An aspartate in a surface loop lay at the centre of this binding site, surrounded by side chains from both chains of an antibody Fv. It belonged to the target, a SUKH-3 domain containing protein from Streptomyces.

The target sequence: MAETFDHNPQVWTAGRLREALAALPDETPIHIGVADSPGDFDSYGDHVLVAAEPVELEIGGEAFVQFTLFADALAGVYHREVE

The starting antibody: VH: QVQLQESGPGLVKPSETLSLTCTVSGGSGFGRFSRFGWIRQPPGKGLEWIGSILVGVSTSYNPSLKSRVTISVDTSKNQFSLKMNSMTAADTAVYYCARMGAVLNTDLGNRIVHYFQYWGQGTLVTVSS VL: QSALTQPPSVSGAPGQRVAISCTGSSAFSASTFVAHWYQQLPRTAPKLLIYGNDKRASGVPDRFSGSQSGTSASLVITGLQPEDEADYFCQSYDSSLRSYVFGTGTKVTVL

Predicted complex (target, then binder):
């Protein structure tokens, strides 16, 4: 039986992120944990931060810019489909 | 190195509220982003997860207990606490606090999973009129 | 409701091999199933034994080993010693209910 619920995360701003990073040594690798479902950090995917860029997109015909941190898979061997 | 100690009353009357506190010491035991849990064990029976907290981020509760459980933290005292309302005889158990560990599981697509790494000694809570 | 089922008891003579199974109900998914194991000596708190399916906690002898296949896990004790007489619990996480789940427990008796 499926139920719905409201999910209202507190989204960080650039200032909050700068504060969080301020004490880290410059060479610290940054990981991004992606929750398995809304609000679930008891199990999450492990990713590495590889880029931070503004992204232009349209929603409903309107343009805006969304600053985006790009997370990639960990280094390793992965499958790909072979024809 | 991490040590946990439960404290609180050993006897609670039916319908009243249980309050327990866990004090964390040693090593890098307590801080923002530390993960802690409460687990209970009725005498002669198995273990039941009550809830957990990732400090500064989130709390999670056993769905069967969620309506009457609150976990909170006091970072200035290196403590986290359990409050459980509406106690009944079925809630008689040893209550444990624990610090949770994390491990990367690469077999399942590089996922971080959690387990109960360090346990307190436990405190018996009896619900009796 | 999610469940992790273990045999109620197993026994062996000193030096023998015993295995404890932990079988997840249909609420668990083979693609996310990870088991951890705890030893509980009489009248003491549980102690972490195995985590992440197969990793031994600090100080745990190599006669303890763990494995996982699908939604089942196994703890194996080789060279059984009298001090291994205890209750053993597996534990996993049910992501659909966002709930940590402990197994039913197994009493190991050393004959």
């Amino acid at each position: 039986m499926a139920e719905t619920f409201d999910h209202n995360p507190q989204v960080w701003t650039a200032g909050r992120l700068r504060e969080a990073l301020a004490a880290l040594p410059d060479e610290t690798p940054i990981h991004i944990g992606v929750a398995d479902s809304p609000g679930d950090f008891d199990s999450y995917g492990d990713h590495v931060l590889v880029a931070a860029e503004p992204v232009e997109l349209e929603i409903g015909g309107e343009a805006f810019v969304q600053f985006t941190l790009f997370a990639d898979a960990l280094a390793g061997v992965y499958h790909r489909e072979v024809e | 190195q991490v040590q946990l100690q439960e404290s609180g009353p050993g006897l609670v009357k039916p319908s009243e509220t249980l309050s327990l506190t866990c004090t964390v010491s040693g090593g890098s035991g307590f801080g923002r982003f530390s993960r802690f849990g409460w687990i209970r064990q009725p005498p002669g029976k198995g273990l039941e997860w009550i809830g957990s907290i990732l400090v500064g981020v989130s709390t999670s509760y056993n769905p069967s207990l969620k309506s009457r459980v609150t976990i909170s933290v006091d970072t200035s005292k290196n403590q986290f606490s359990l409050k459980m309302n509406s106690m009944t005889a079925a809630d008689t158990a040893v209550y444990y606090c624990a610090r949770m560990g994390a491990v990367l599981n690469t077999d399942l697509g590089n996922r971080i999973v959690h387990y109960f790494q360090y346990w307190g000694q436990g405190t018996l809570v009896t619900v009796s009129s | 409701q999610s469940a992790l089922t273990q045999p109620p008891s197993v026994s062996g003579a000193p030096g023998q091999r015993v295995a404890i199974s932990c079988t997840g109900s249909s609420a668990f998914s083979a693609s996310t199933f990870v088991a951890h194991w705890y030893q509980q000596l009489p009248r003491t708190a549980p102690k972490l034994l195995i985590y992440g399916n197969d990793k031994r906690a600090s100080g745990v002898p190599d006669r303890f080993s763990g494995s996982q296949s699908g939604t089942s896990a196994s703890l194996v004790i080789t060279g059984l010693q009298p001090e291994d007489e205890a209750d053993y619990f597996c534990q996993s996480y049910d992501s659909s209910l966002r709930s940590y789940v402990f197994g039913t427990g197994t009493k190991v008796t050393v004959l």

All structures and outcomes here were computed, and none was measured. Antibody residues are marked heavy or light and numbered sequentially along each chain; unmarked residues belong to the target. Each round altered the reference, meaning the best design so far.

Round 1 changed heavy leucine 54 to glycine and heavy arginine 111 to lysine. The leucine had grazed Phe41, while the arginine had salt-bridged Asp36 and hydrogen-bonded Ser43. Predicted binding matched the reference, so the starting design stayed. Lysine kept the salt bridge, suggesting that charge mattered more than the bond to Ser43.

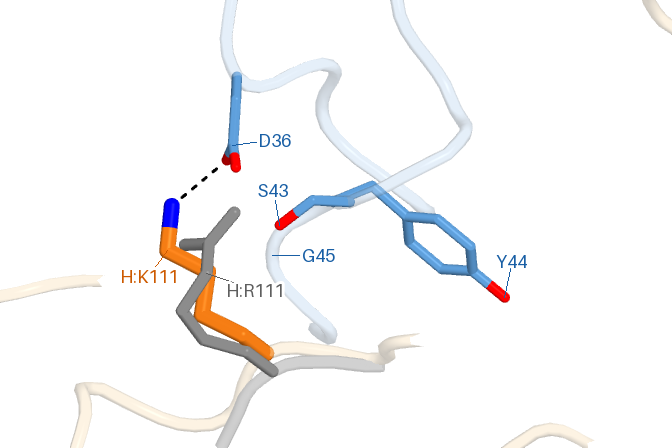
Heavy arginine 111 (gray) to lysine (orange), with target Asp36 and Ser43 (blue). In every panel, a dashed line is a polar contact in that particular model; the description keeps to bonds found in a majority of the models.

Round 2 changed heavy serine 60 to threonine and light tyrosine 93 to arginine. The serine had hydrogen-bonded Asp42, the central aspartate; the tyrosine had hydrogen-bonded Asp40 and lain against it, Asp42 and Ser43. Introducing both left predicted affinity essentially unchanged. Arginine salt-bridged both aspartates while threonine only brushed Asp42, so gains and losses may have cancelled.

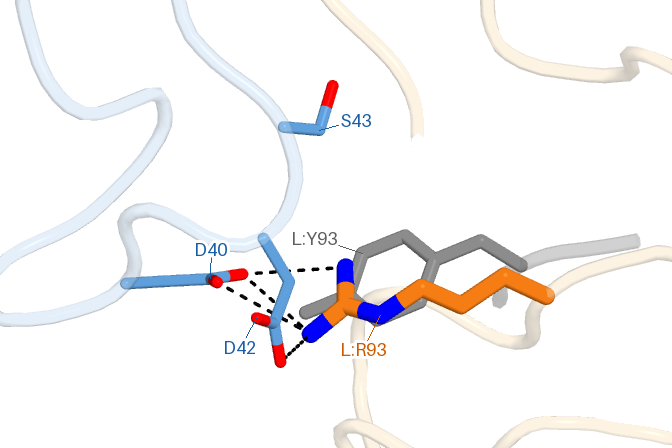
Light tyrosine 93 to arginine, with Asp40, Asp42 and Ser43.

Round 3 paired heavy isoleucine 112 to arginine with light tyrosine 93 to isoleucine. The original isoleucine had rested on Tyr44 and Asp46 in a target strand, bonding backbone to backbone with Tyr44. Predicted binding: far below the reference. No reliable complex emerged, so the cause remained unclear.

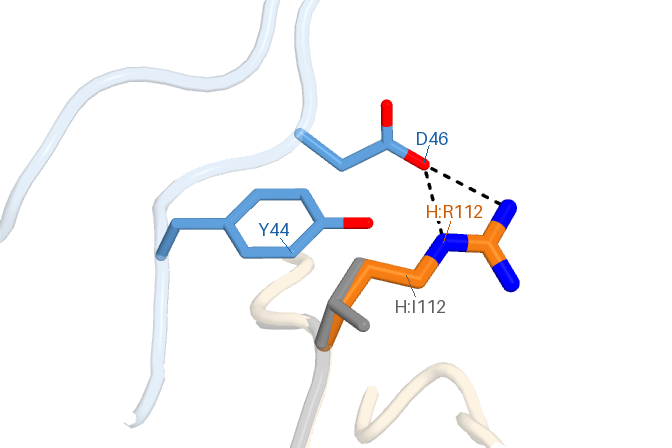
Heavy isoleucine 112 to arginine, with Tyr44 and Asp46.

Round 4 changed heavy serine 58 to alanine, heavy methionine 100 to lysine, heavy histidine 114 to phenylalanine and light tyrosine 93 to arginine. The serine had grazed Phe41, and the methionine had lacked steady contact. The histidine had touched Asp42 and Tyr44, hydrogen-bonding the Asp42 backbone. The result was a predicted gain, and this design became the reference. Lysine salt-bridged Asp42, arginine salt-bridged Asp40, and phenylalanine lay against Asp42 and Tyr44, although light Tyr100 lost its hydrogen bond to Asp42. Positive charge and a nonpolar ring plausibly suited this acidic and aromatic patch, but no single replacement could be credited.

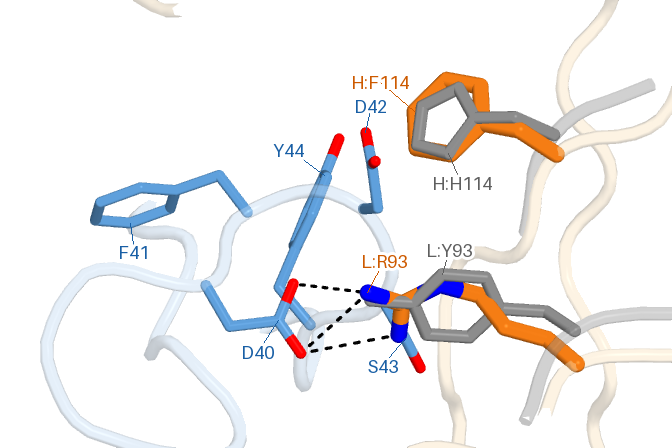
Light tyrosine 93 to arginine and heavy histidine 114 to phenylalanine, with Asp40, Asp42 and Tyr44.

Round 5 changed heavy asparagine 110 to arginine and light arginine 93, the partner of Asp40, to proline. The asparagine had touched Leu74 and shared a backbone hydrogen bond with Asp46. These replacements sharply decreased predicted affinity. The antibody could not be placed reliably; a lost salt bridge or a distorted loop might have contributed.

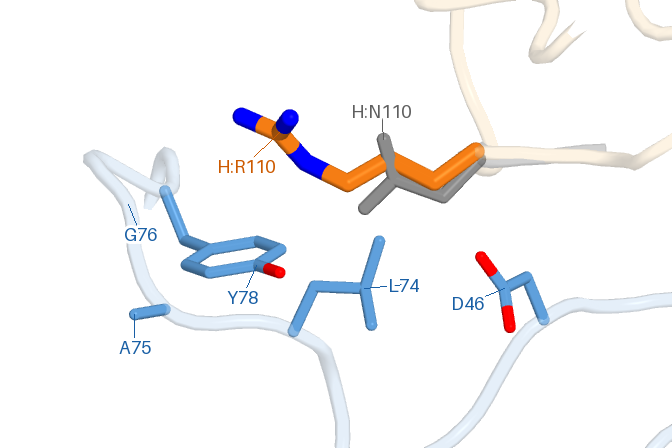
Heavy asparagine 110 to arginine, with Asp46, Leu74 and Tyr78.

Round 6 changed heavy phenylalanine 30 to isoleucine, heavy lysine 100 to leucine, heavy leucine 108 to lysine and light serine 95 to threonine. Only the lysine, at Asp42, and the serine, faintly at Asp40, had reached the target. Predicted binding: about level with the reference, which stayed. The lysine's salt bridge vanished, suggesting it was dispensable.

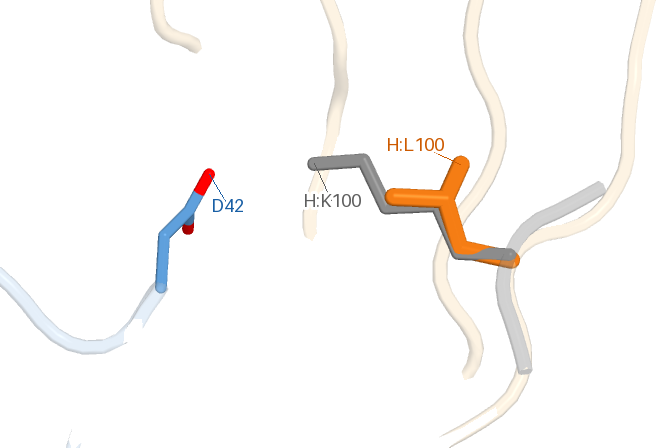
Heavy lysine 100 to leucine, with Asp42.

Round 7 changed heavy arginine 32 to isoleucine, heavy isoleucine 112 to threonine, light arginine 93 to asparagine and light arginine 98 to proline. Heavy Arg32 had sat near the like-charged Arg16, while light Arg98 had touched Asp40 and hydrogen-bonded Ser37 and the Pro38 backbone. The prediction was a large loss against the reference. No trustworthy arrangement appeared, perhaps because both arginines at Asp40 were removed along with a nonpolar strand contact.

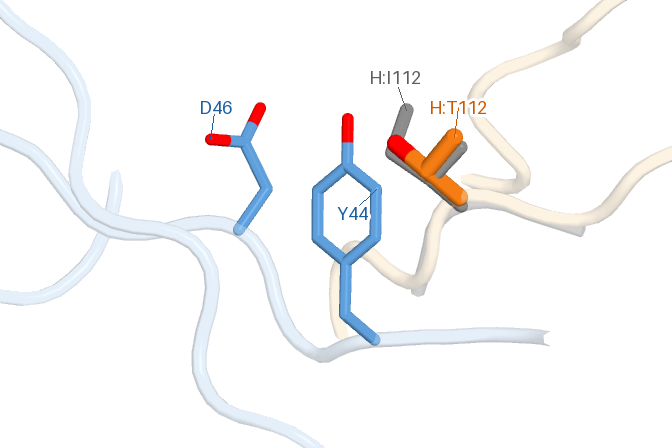
Heavy isoleucine 112 to threonine, with Tyr44 and Asp46.

Round 8 changed heavy leucine 104 to valine, heavy asparagine 110 to lysine, heavy isoleucine 112 to leucine and light arginine 98 to valine. Heavy Leu104 had rested on Leu74, and the others had held the strand and acidic loop. Introducing these greatly reduced predicted affinity. The model was too uncertain to show why.

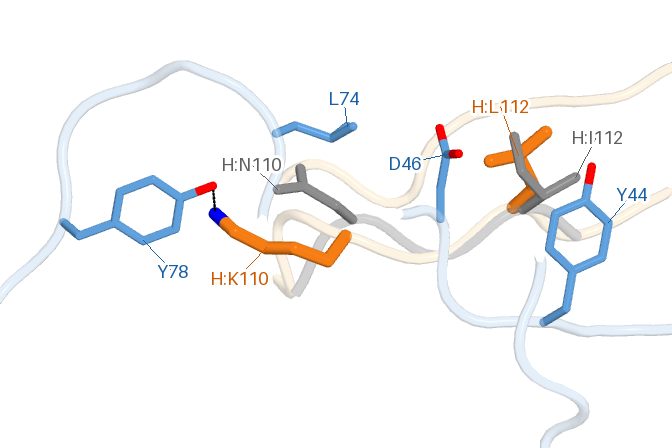
Heavy asparagine 110 to lysine and heavy isoleucine 112 to leucine, with Tyr44, Asp46 and Leu74.

Round 9 changed heavy arginine 32 to glutamine, heavy leucine 104 to asparagine, heavy arginine 111 to lysine and light tyrosine 100 to arginine. Their respective neighbours had included Arg16, Leu74, Asp36 and Asp42. Predicted binding: down from the reference. Lysine kept the Asp36 bridge and the new arginine bridged Asp42, but asparagine only skimmed Asp46 and Leu74. Lost packing may have outweighed the added salt bridge.

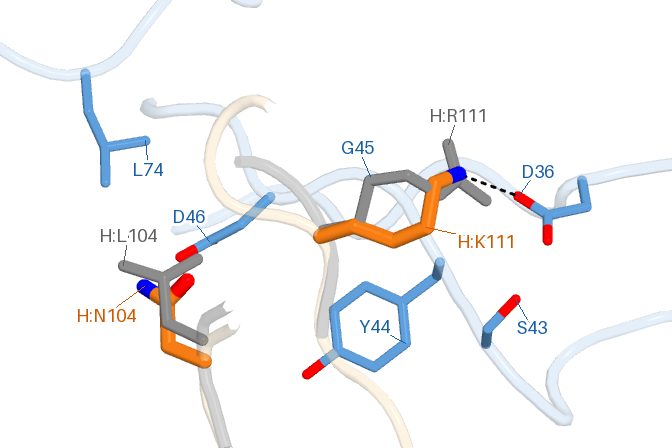
Heavy arginine 111 to lysine and heavy leucine 104 to asparagine, with Asp36, Asp46 and Leu74.

Round 10 changed heavy asparagine 110 to glutamate and heavy isoleucine 112 to leucine, at the positions paired with the target strand. The result was a predicted loss. Their backbone bonds and packing partners persisted, so contacts did not explain it. Repulsion between glutamate and Asp46, or a poorer fit for leucine, was possible.

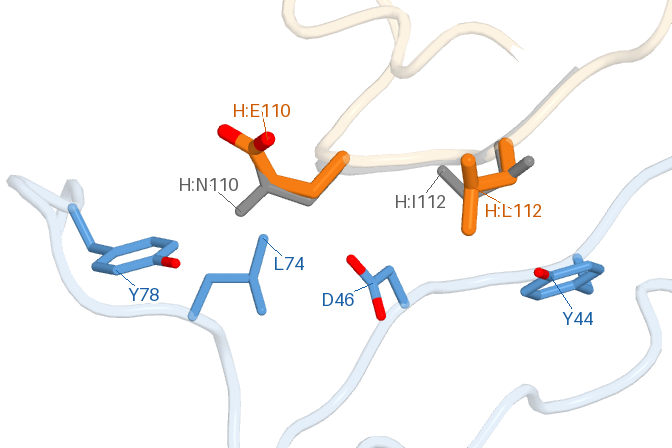
Heavy asparagine 110 to glutamate and heavy isoleucine 112 to leucine, with Tyr44, Asp46 and Leu74.

Round 11 changed heavy arginine 32 to serine, heavy phenylalanine 36 to tryptophan, heavy threonine 106 to glutamate and heavy leucine 108 to lysine. Apart from the arginine's closeness to Arg16, none had steadily engaged the target. Together they increased predicted affinity and were carried forward. The new residues made no lasting target contact, but light Tyr100 regained its hydrogen bond to Asp42. Relieved repulsion or altered loop shape might have helped, although removing that arginine had not rescued rounds 7 and 9.

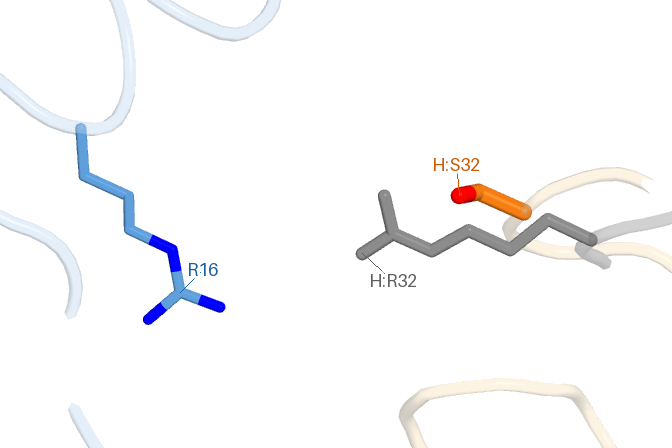
Heavy arginine 32 to serine, with Arg16.

Round 12 changed heavy asparagine 110, beside Asp46 and Leu74, to glycine, and heavy phenylalanine 114, against Asp42 and Tyr44, to histidine. Predicted binding: below the reference. Histidine recovered its bond to the Asp42 backbone, while glycine kept the strand pairing but lost Leu74. Reduced packing or greater flexibility may have been responsible.

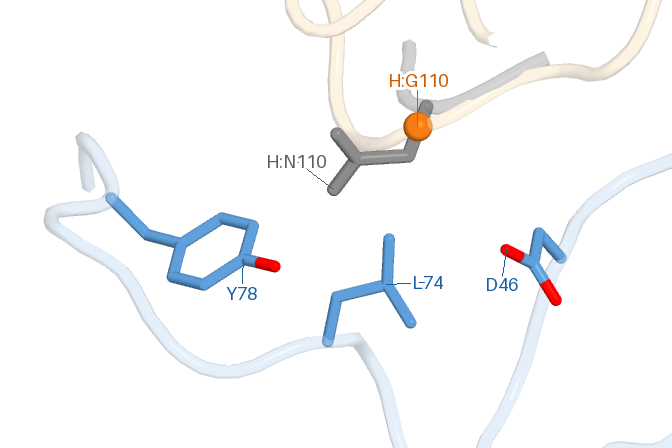
Heavy asparagine 110 to glycine, with Asp46 and Leu74.

Round 13 changed heavy arginine 35 to lysine and heavy arginine 111 to asparagine. The former had salt-bridged Asp42 and hydrogen-bonded the Phe41 backbone; the latter had bridged Asp36. Modelled binding showed a large loss. Both bridges disappeared and the antibody shifted. Lysine probably lacked arginine's reach and branched hydrogen bonding, and asparagine offered no charge.

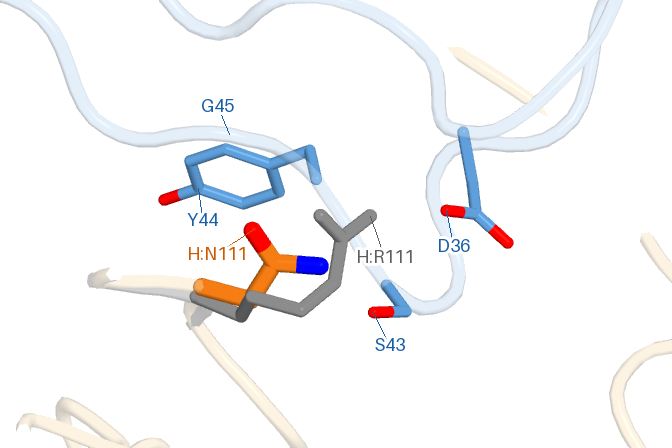
Heavy arginine 111 to asparagine, with Asp36 and Ser43.

Round 14 changed heavy phenylalanine 114 to aspartate and light arginine 93 to serine. Both had touched Asp42, besides their respective partners Tyr44 and Asp40. Introducing the pair steeply lowered predicted affinity. No dependable structure resulted, but adding negative charge and removing positive charge probably disfavoured this acidic loop.

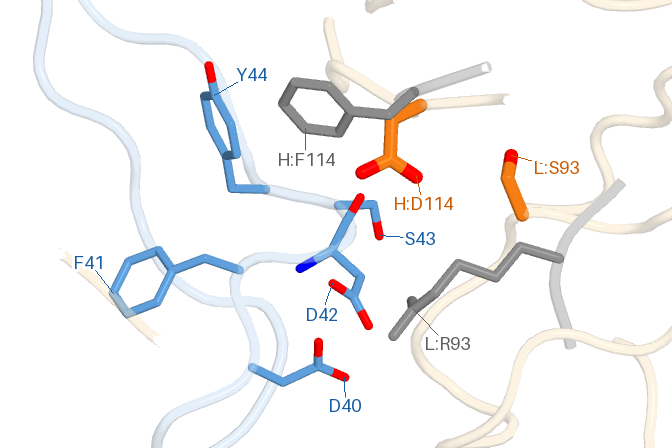
Heavy phenylalanine 114 to aspartate and light arginine 93 to serine, with Asp40, Asp42 and Tyr44.

Round 15 changed heavy serine 60 to glutamate, heavy asparagine 110 to serine, heavy valine 113 to isoleucine and light tyrosine 100 to glutamate. The tyrosine had hydrogen-bonded Asp42, which the original serine and valine now only grazed. Predicted binding: far down. The complex was unresolved, though an acid replacing that tyrosine would plausibly repel Asp42.

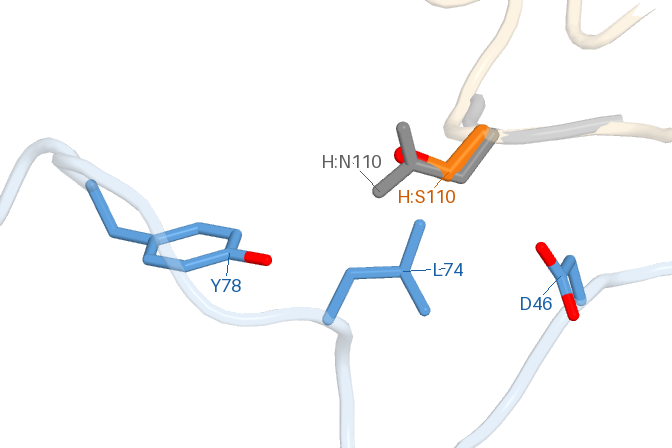
Heavy asparagine 110 to serine, with Asp46 and Leu74.

Round 16 changed heavy leucine 54, which had brushed Phe41, to alanine, and heavy isoleucine 112, which had covered Tyr44 and Asp46, to alanine. The result was a large predicted loss. Heavy Ala112 kept Tyr44 but lost Asp46, heavy Leu104 moved from Leu74 to Asp46, and heavy Arg35 released Phe41 and Asp42. Since heavy position 54 had tolerated glycine, shrinking the isoleucine was the likelier cause.

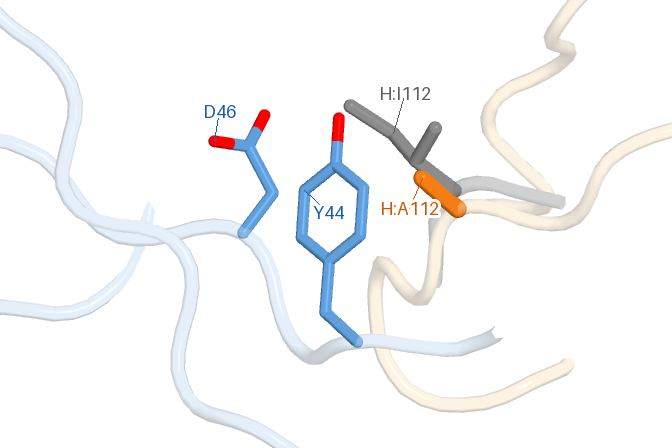
Heavy isoleucine 112 to alanine, with Tyr44 and Asp46.

Round 17 changed heavy serine 60 to lysine, heavy asparagine 110 to serine, heavy isoleucine 112 to alanine and light arginine 98 to methionine. The originals had lined the acidic loop and strand. These replacements greatly decreased predicted affinity. Lysine bridged Asp42 and methionine touched Gly39 and Asp40, but heavy Arg35 and heavy Leu104 again lost their usual partners. The repetition suggested that isoleucine's bulk helped position the wider interface.

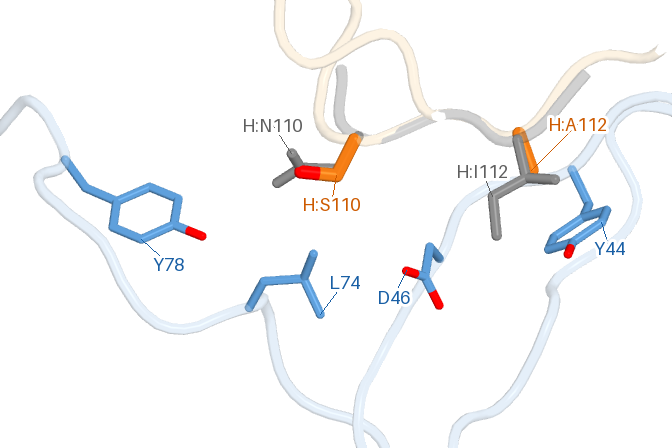
Heavy asparagine 110 to serine and heavy isoleucine 112 to alanine, with Tyr44, Asp46 and Leu74.

Round 18 changed heavy serine 60, which had grazed Asp42, to aspartate, and heavy alanine 102, which had lacked steady contact, to proline. Predicted binding: up, making this the reference. Neither new residue steadily touched the target, while light Arg98 traded its bonds to Ser37 and Pro38 for the Gly39 backbone. Contacts did not clearly explain the gain, though proline may have stiffened the heavy CDR3 loop.

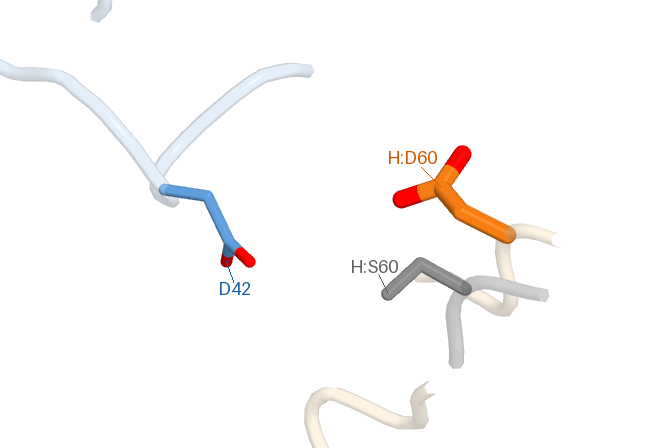
Heavy serine 60 to aspartate, with Asp42.

That design, carrying the replacements of rounds 4, 11 and 18, was the best overall. Its interface was confidently modelled, and its predicted binding was far better than at the start.

Its sequence: VH: QVQLQESGPGLVKPSETLSLTCTVSGGSGFGSFSRWGWIRQPPGKGLEWIGSILVGVATDYNPSLKSRVTISVDTSKNQFSLKMNSMTAADTAVYYCARKGPVLNEDKGNRIVFYFQYWGQGTLVTVSS VL: QSALTQPPSVSGAPGQRVAISCTGSSAFSASTFVAHWYQQLPRTAPKLLIYGNDKRASGVPDRFSGSQSGTSASLVITGLQPEDEADYFCQSRDSSLRSYVFGTGTKVTVL

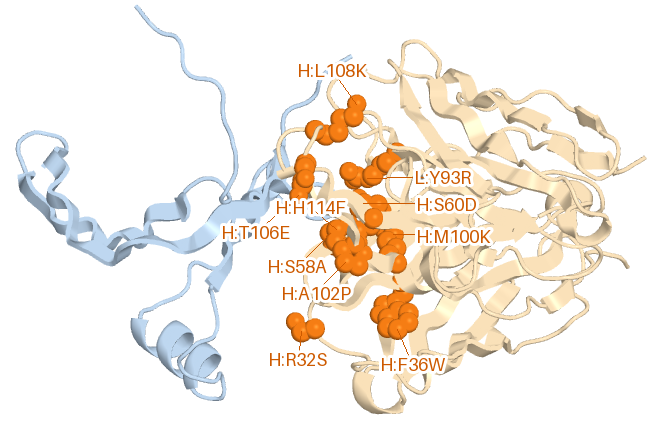
The final complex, with the target pale blue, the antibody pale orange and side chains differing from the start as orange spheres.

The predictions favoured positive side chains facing the target's acids: heavy Arg35 at Asp42, light Arg93 and light Arg98 at Asp40, and arginine or lysine at heavy position 111 for Asp36. They also favoured aromatic packing around Asp42 from heavy Phe114 and light Tyr100. Along the strand they preferred backbone pairing through neutral heavy Asn110 and bulky, branched heavy Ile112, with nonpolar heavy Leu104 against Leu74. Although replacements always came in groups, the pattern argued against shrinking heavy Ile112, removing the anchoring charges, or placing acids at heavy positions 110 and 114 or light position 100. Extra salt bridges to Asp42 were no guarantee of a predicted gain, and acids were tolerated where they made no steady target contact.